# Mutating a minibinder against a DUF3313 family protein

The target is a DUF3313 family protein from Stenotrophomonas maltophilia: MEIAPSGSSSRSYQRVTVAPVLFLPEAATSVSASTADGVRSAFHGQLCRQIVKRWGRGAAVKVGGDLLLLPRVTYVKEASPGLNIATAVLTGPVSKGQLAVEVEAVDAASGRQVALLLLADKADFRDTRRSFTPDGHAKALANRFAVEAVDFIAPIMGPR

The starting design is a 64-residue minibinder: MIVLIKVIYPAGDNSGILEMIKRYEAASKEEAERLRRRVARQIRKKYPNPIIESYLRTLSERGL

Modelled complex:
């Protein structure tokens, strides 16, 4: 009897389920609940919208997709008009921006990760221009990151 | 086999996206090569002057 591994790495996926956006503990404590909710809603909503835009309404399903997207916020920073010197110093020499995410693509049948995206912005054009708004550009970045995430899964999605 | 593609995208004023790392599992070396080339081509078509580093690794476990 042959036991075939489920989740071949050459699979062509048709239907995507986008899981709720999770925040890593450090990210969850770095911003207000309001900012976290805004980023979460923007990222999840735009992921679903971009999947539908690209592959049609049937490609984004609330449950039962053959591909699971597991989005996580790994870093987020509120654009505070008040300077937070301690936070800026503690981030060190790495030019971190306002948002970093991970998106896992998981074969729903096997539970195996078939792809992973890490995506981040940098602070070097950042704090001066982007700190003029209370949420900064984190929500705008979440929307752009969602477009990138949908482009990221396109190579493993099936034909249109 | 693993395809790893790191992109440092020199964005225009409105981007802010500076680093992306894409990791894909592939069933064979041939599939991995096709995927690496296709993803790199898509990035170059979408972004001007991207910095792209890409690697193929055999999953001979723990780097052996």
């Amino acid at each position: 009897m042959e036991i075939a591994p489920s989740g071949s790495s050459s699979r062509s996926y048709q239907r995507v389920t986008v899981a709720p956006v999770l925040f890593l503990p450090e990210a969850a404590t770095s911003v207000s609940a309001s900012t976290a909710d805004g980023v979460r809603s923007a990222f999840h909503g735009q992921l679903c919208r971009q999947i539908v835009k690209r592959w049609g309404r049937g490609a984004a399903v609330k449950v039962g997709g053959d591909l699971l997207l597991l989005p996580r916020v790994t870093y987020v920073k509120e654009a505070s008009p008040g300077l937070n010197i301690a936070t800026a110093v503690l981030t060190g020499p790495v030019s971190k921006g306002q948002l970093a995410v991970e998106v896992e693509a998981v074969d729903a049948a096997s539970g195996r990760q078939v792809a992973l995206l890490l995506l981040a912005d940098k602070a070097d054009f950042r704090d001066t221009r982007r700190s003029f708004t209370p949420d900064g550009h984190a929500k705008a970045l979440a929307n752009r990151f969602a477009v990138e995430a949908v482009d990221f899964i396109a190579p493993i999605m099936g034909p249109r | 086999m693993i395809v790893l593609i790191k992109v440092i995208y020199p964005a225009g004023d409105n981007s802010g996206i500076l680093e992306m790392i894409k990791r894909y599992e592939a069933a064979s070396k041939e599939e991995a090569e096709r995927l690496r080339r296709r993803v790199a081509r898509q990035i170059r078509k979408k972004y001007p002057n991207p910095i792209i580093e890409s690697y193929l690794r055999t999953l001979s476990e723990r780097g052996l």

The site centers on a target strand, V114 to A123, and a target helix, R144 to I156. The binder's second strand pairs with that target strand through backbone hydrogen bonds, while its helix reaches target E148, D151 and P155.

All structures here are computer models, and every effect on binding is predicted from them rather than measured. Each trial mutates the best binder so far, called the parent, and is compared with it.

## Trial 1: G16Q/I21W/A26N/Y47H

With G16Q/I21W/A26N/Y47H, predicted affinity falls sharply, and the binder cannot be placed reliably. In the parent, I21 pairs its backbone with target L118 and Y47 hydrogen-bonds to target E148, while G16 and A26 make little or no contact. A bulky tryptophan or a shorter ring at 47 could disturb those bonds, but no single mutation can be blamed.

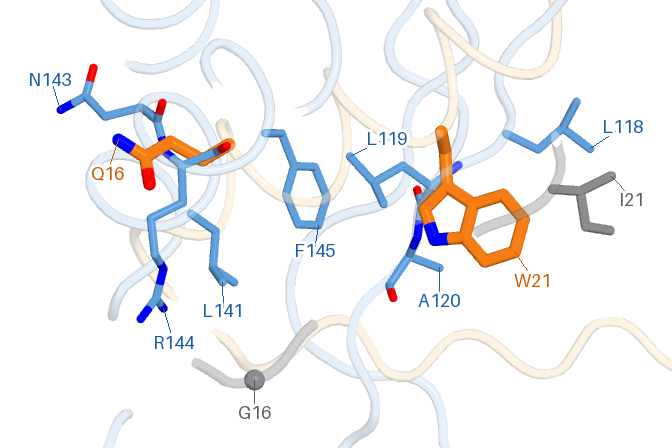
I21W and G16Q overlaid on the parent's pose near target L118, A120 and R144, with old side chains gray, new ones orange and target residues blue. Here and below, any dashes link polar atoms that lie close in one sampled model; the text counts only contacts that most of the models share.

## Trial 2: I17M/I21M/E25V/K46W

I17M/I21M/E25V/K46W brings a steep fall in predicted affinity and leaves no trustworthy pose. Besides changing two other strand residues, it removes the charges behind the salt bridges from E25 to target R112 and from K46 to target E148 and D151. Hydrophobic replacements cannot make those pairings, which may explain the loss.

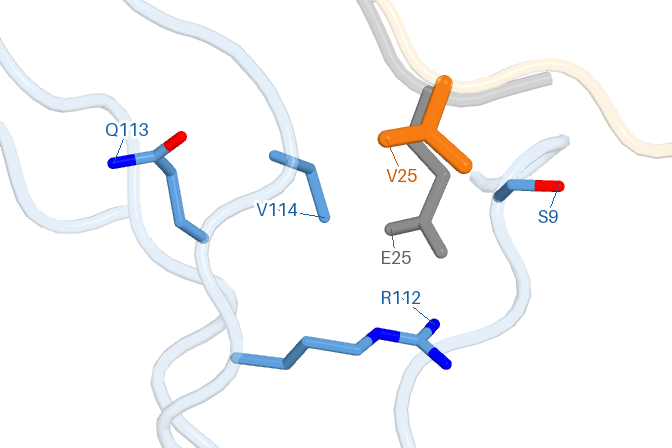
E25V overlaid on the parent's pose beside target R112, Q113 and V114.

## Trial 3: R38H

R38H leaves predicted affinity about level. On the binder's helix, arginine rests against target P155 and hydrogen-bonds to its backbone. Histidine keeps only the packing, so that bond seems dispensable. The starting design remains the parent.

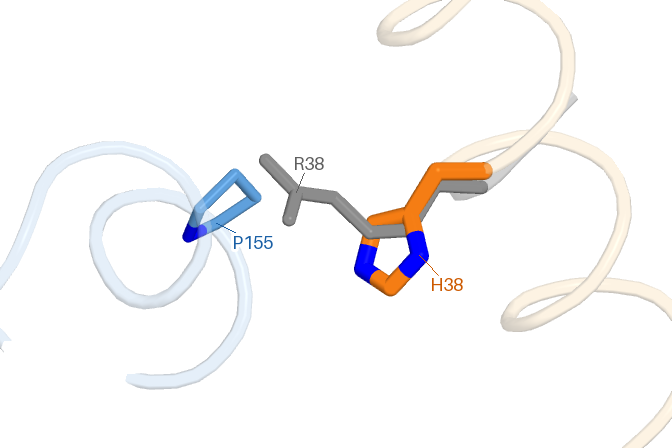
R38H next to target P155.

## Trial 4: A27P/Q42H

For A27P/Q42H, predicted affinity rises. Q42, on the helix, only grazes target P155, whereas H42 lies against target D151 and hydrogen-bonds to it. In the loop, where alanine has no steady contact, P27 brushes target S9 and S10. Binder Y9 also gains a hydrogen bond to target E148, and binder M20 reaches target L117.

Histidine is a good hydrogen-bond donor for a carboxylate and looks the likelier contributor, though the pair is not separated. Both mutations enter the parent.

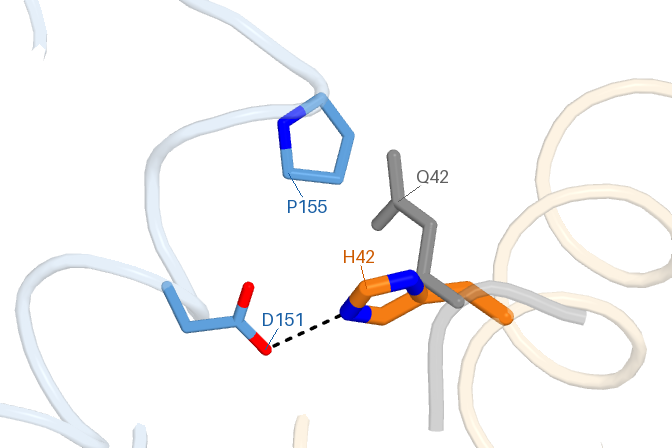
Q42H with target D151 and P155.

## Trial 5: I17M/E25L/P27V/Y47L

Under I17M/E25L/P27V/Y47L, predicted affinity falls a long way, with no dependable pose to inspect. Leucine can supply neither E25's salt bridge to target R112 nor Y47's hydrogen bond to target E148. Those are plausible causes, though the changes at I17, which pairs with target K122, and at P27 may also matter.

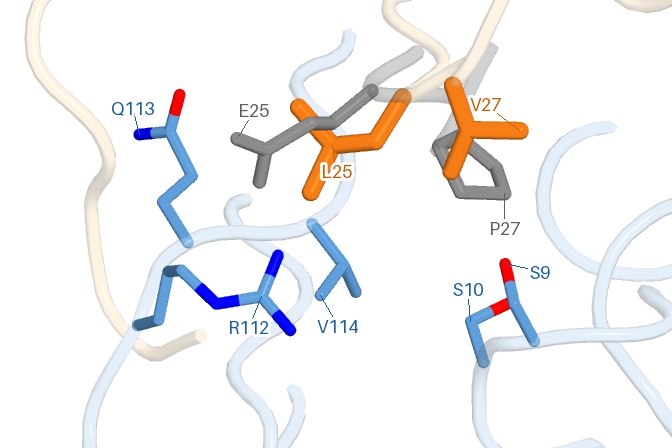
E25L and P27V overlaid on the parent's pose near target S9, S10, R112 and V114.

## Trial 6: I21E

I21E alone makes predicted affinity fall sharply. Glutamate keeps isoleucine's backbone bond and packing with target L118, so the local contacts do not explain the result. The binder shifts, however, and its Y9, L18 and M20 lose contacts with target E148, D121 and L117, respectively. In this parent, the cost seems to be spread across the interface.

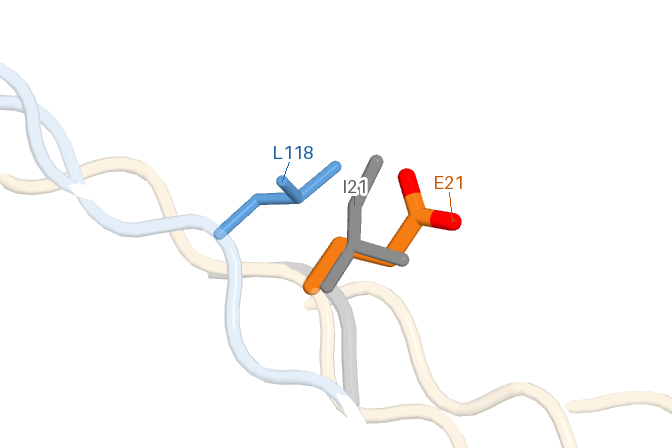
I21E against target L118.

## Trial 7: E31L

After E31L, predicted affinity is essentially unchanged. This helix position trades a hydrogen bond with target S8 for a glancing contact with target S10. Binder L18 picks up target R144, while binder V39 loses target P155. The bond to S8 appears to count for little, and the parent keeps E31.

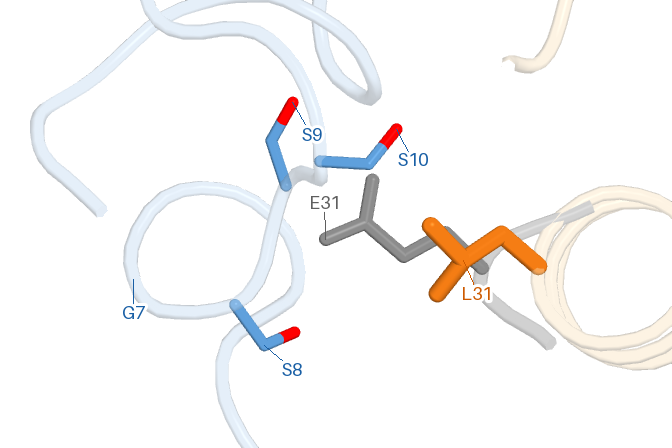
E31L beside the target loop from G7 to S10.

## Trial 8: L18Y/M20R/R23I/R38W

L18Y/M20R/R23I/R38W produces a large fall in predicted affinity. There are new contacts: R20 forms salt bridges with target D121 and E148, W38 spreads over target E2 to P5, and I23 reaches target A86. But position 18 loses target F145, position 20 loses target L117, and position 23 gives up its hydrogen bond to target Q113.

The binder also shifts, parting H42 from target D151 and K46 from target E148. The added contacts apparently cannot make up for the displaced ones.

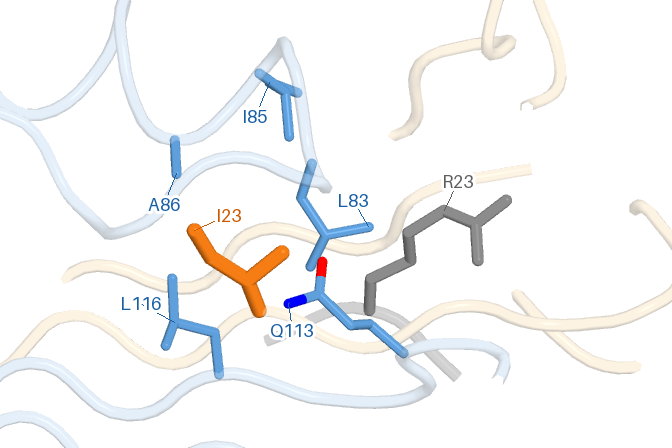
R23I among target A86, Q113 and L116.

## Trial 9: E25D

With E25D, predicted affinity holds steady. The shorter acid loses the salt bridge to target R112 but keeps its backbone pairing and packing with target V114, and gains a hydrogen bond involving backbone with target R11. That salt bridge therefore seems optional, at least when the residue stays acidic. The parent retains E25.

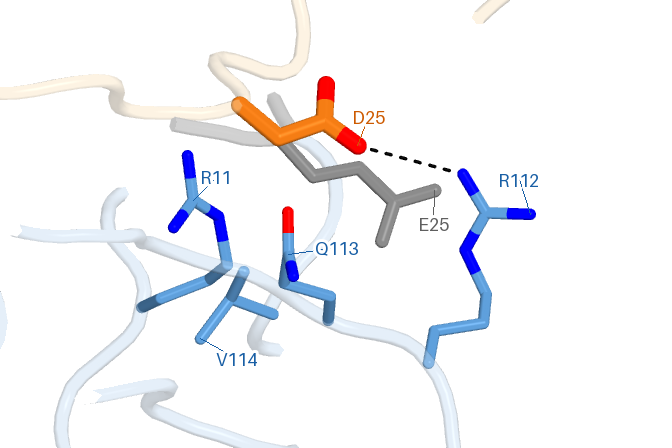
E25D with target R11, R112 and V114.

## Trial 10: N14G/I17T/K22Y/Y47F

When N14G/I17T/K22Y/Y47F is applied, predicted affinity falls. Position 14 stays clear of the target, T17 preserves backbone pairing with target K122, and Y22 adds target L117 to its contact with target F152. F47 still lies against target E148 but lacks the hydroxyl to bond with it. Binder Y9 loses its bond to E148 too, and binder M20 leaves L117. Poorer hydrogen bonding to that glutamate is one possible cause.

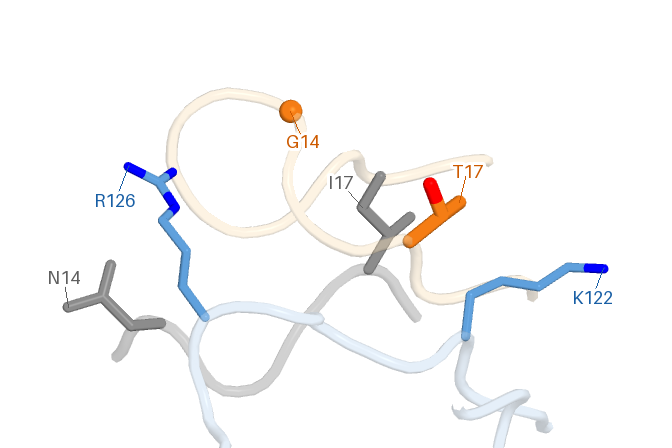
I17T and N14G near target K122 and R126.

## Trial 11: S15Y/E19Y/I21L/E25S

The strand mutations S15Y/E19Y/I21L/E25S make predicted affinity fall steeply. Position 15 loses its hydrogen bond to target R144, and positions 19 and 25 lose salt bridges to target K122 and R112. L21 contacts target L118 as isoleucine does, but binder I17 no longer pairs with K122. Together, the changes may loosen the strand along the target's basic residues.

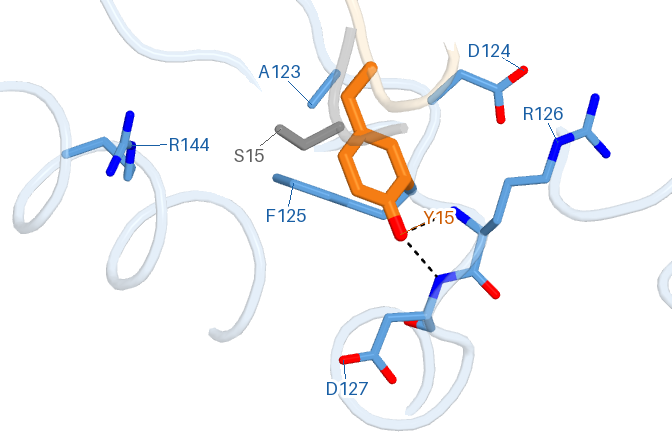
S15Y near target D124, D127 and R144.

## Trial 12: L18A/I21V/R23N/P27Q

Given L18A/I21V/R23N/P27Q, predicted affinity falls heavily and the pose becomes too uncertain to read. Three strand side chains shrink: L18, which touches target D121 and F145; I21, on target L118; and R23, which meets target L116 and Q113. Lost packing is a reasonable guess, though replacing the loop proline could contribute.

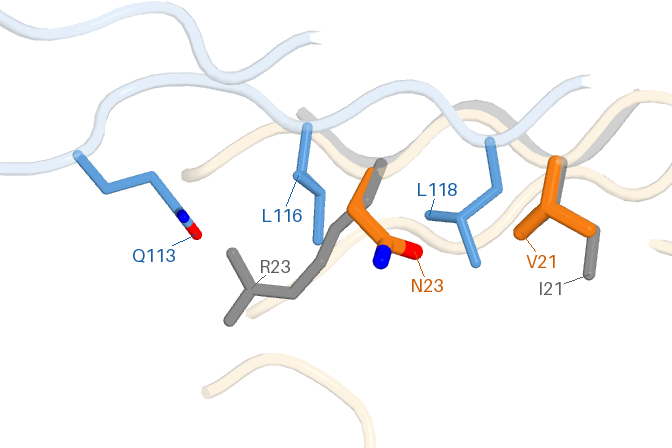
R23N and I21V overlaid on the parent's pose beside target Q113, L116 and L118.

## Trial 13: H42K

The single mutation H42K causes a large fall in predicted affinity. Lysine might seem a natural partner for target D151, yet it loses histidine's hydrogen bond and packing there. It ends up near the positive charge of target R54, and the binder shifts. This spot appears to suit a compact, mostly neutral donor better than a long cation.

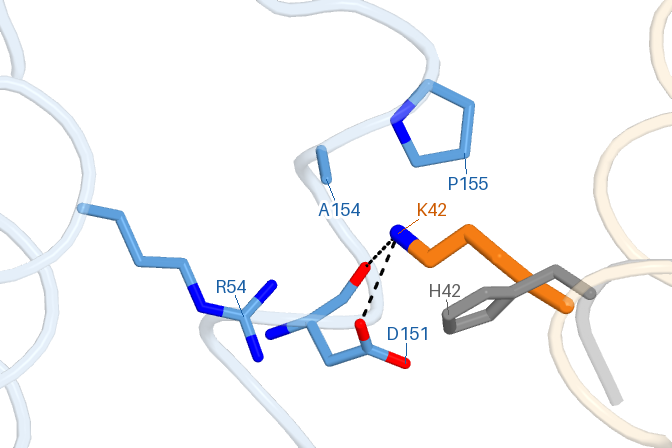
H42K with target R54, D151 and P155.

## Trial 14: E25D/K46L

E25D/K46L sends predicted affinity far below the parent's. D25 retains the salt bridge to target R112 this time. L46, however, only skims target D151, where lysine bridges both E148 and D151, and binder H42 and Y47 lose packing against those acids. Since E25D alone makes little difference, K46L is the probable cause: leucine offers this acidic patch no complementary charge.

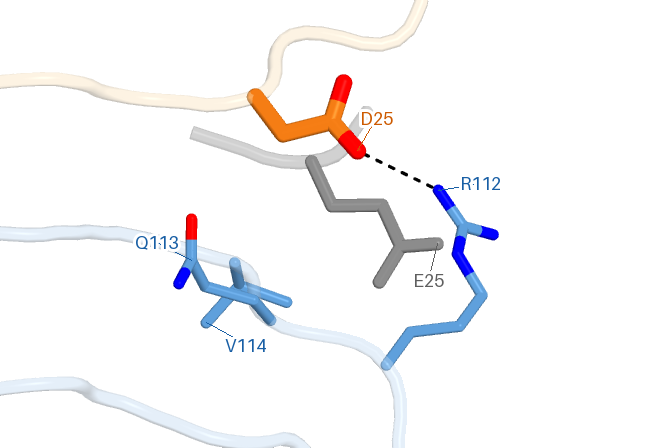
E25D beside target R112, Q113 and V114.

## Trial 15: E19Y/I21L/R38D/K46R

For E19Y/I21L/R38D/K46R, predicted affinity falls. Y19 gives up the salt bridge to target K122, L21 stays on target L118, and D38 loses arginine's faint contacts. R46 bridges target E148 but not D151. Binder I17 also unpairs from K122, and binder L18 leaves target F145. Keeping a positive charge at 46 may help, but it does not rescue this combination.

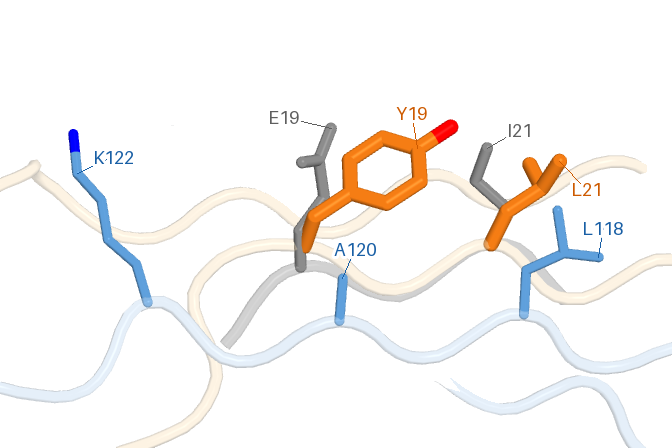
E19Y and I21L with target L118, A120 and K122.

## Trial 16: L18I/M20Q/I21L/Y24F

With L18I/M20Q/I21L/Y24F, predicted affinity again falls. I18 and L21 preserve their contacts, while Q20 exchanges packing against target L117 for a hydrogen bond to target E148. F24 moves from target P155 to I156 and, having no hydroxyl, loses the bond to the backbone of target F152. Either that missing bond or a more polar position 20 could be responsible.

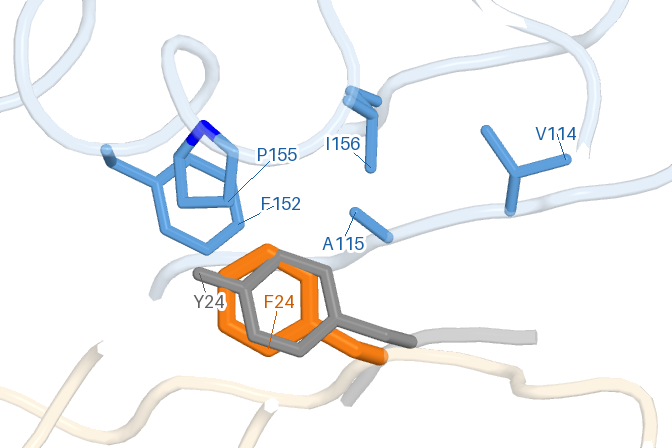
Y24F among target A115, F152, P155 and I156.

## Trial 17: K22L

K22L makes predicted affinity rise. Lysine at this strand position touches target F152 without forming a salt bridge, while leucine contacts both F152 and L117. Nearby, binder M20 moves from L117 to F152, and binder Y24 trades packing against F152 and P155 for target I156. A nonpolar side chain probably suits this hydrophobic patch better than a charged one. L22 joins the parent.

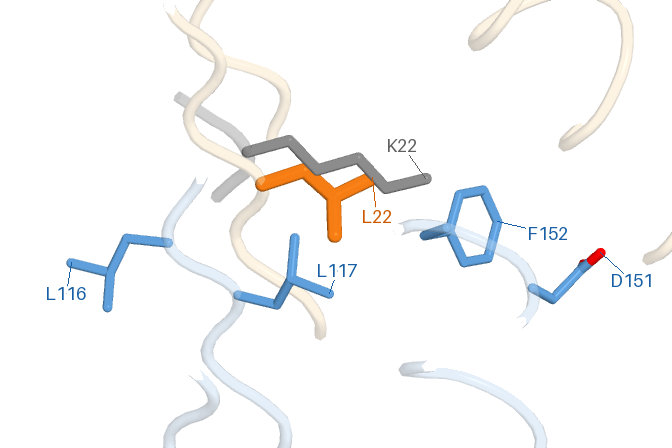
K22L with target L117 and F152.

## Trial 18: L4V/I21E/I43K/R62P

After L4V/I21E/I43K/R62P, predicted affinity rises. Positions 4 and 62 have no steady target contact before or after, and E21 maintains backbone pairing with target L118. On the helix, I43 lies against target F152, whereas K43 forms salt bridges with target E148 and D151. The binder shifts: its S15 pairs with target D124 and Y24 regains F152, although L22 leaves target L117.

K43 is an appealing explanation, but it is never tested alone. I21E, costly by itself in an earlier parent, is accommodated here, suggesting that its effect depends on the surrounding sequence and pose. All four mutations are kept.

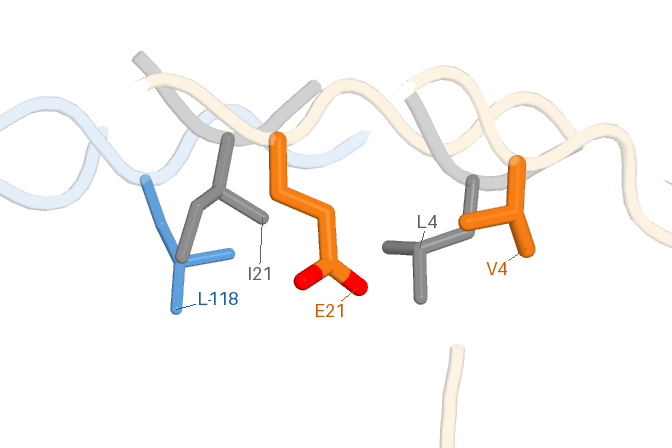
I21E and L4V, with target L118 shown.

## The resulting design

The best design overall comes from trial 18: MIVVIKVIYPAGDNSGILEMELRYEAPSKEEAERLRRRVARHKRKKYPNPIIESYLRTLSEPGL

It carries L4V/I21E/K22L/A27P/Q42H/I43K/R62P. Its predicted affinity is far above that of the start, and its interface is modelled with confidence.

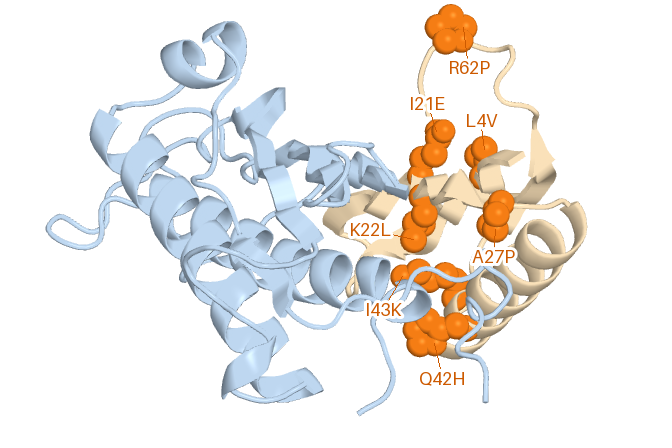
The whole final complex, with the target pale blue, the binder pale orange and side chains that differ from the start as orange spheres.

## What this target wants from a binder

The predictions favor an extended strand, with binder positions 15, 17, 19, 21, 23 and 25 pairing with the target backbone from D124 to V114. Between them, L18, M20, L22 and Y24 cover a hydrophobic surface that includes target L119, F145, F152 and A115. Leucine at 22 has the most direct support, and tyrosine at 24 adds a hydrogen bond to its packing. Either acid serves at 25.

Opposite target E148 and D151, the predictions favor positive charges and hydrogen-bond donors: histidine at 42, lysine at 46 and, on less direct evidence, lysine at 43 and tyrosine at 47. Positions 31 and 38 each tolerate a substitution.

They disfavor a hydrophobic residue at 46, lysine at 42 near target R54, and replacing several strand contacts at once. Position 21 calls for caution, since glutamate there accompanies a predicted loss in one setting and a predicted gain in another.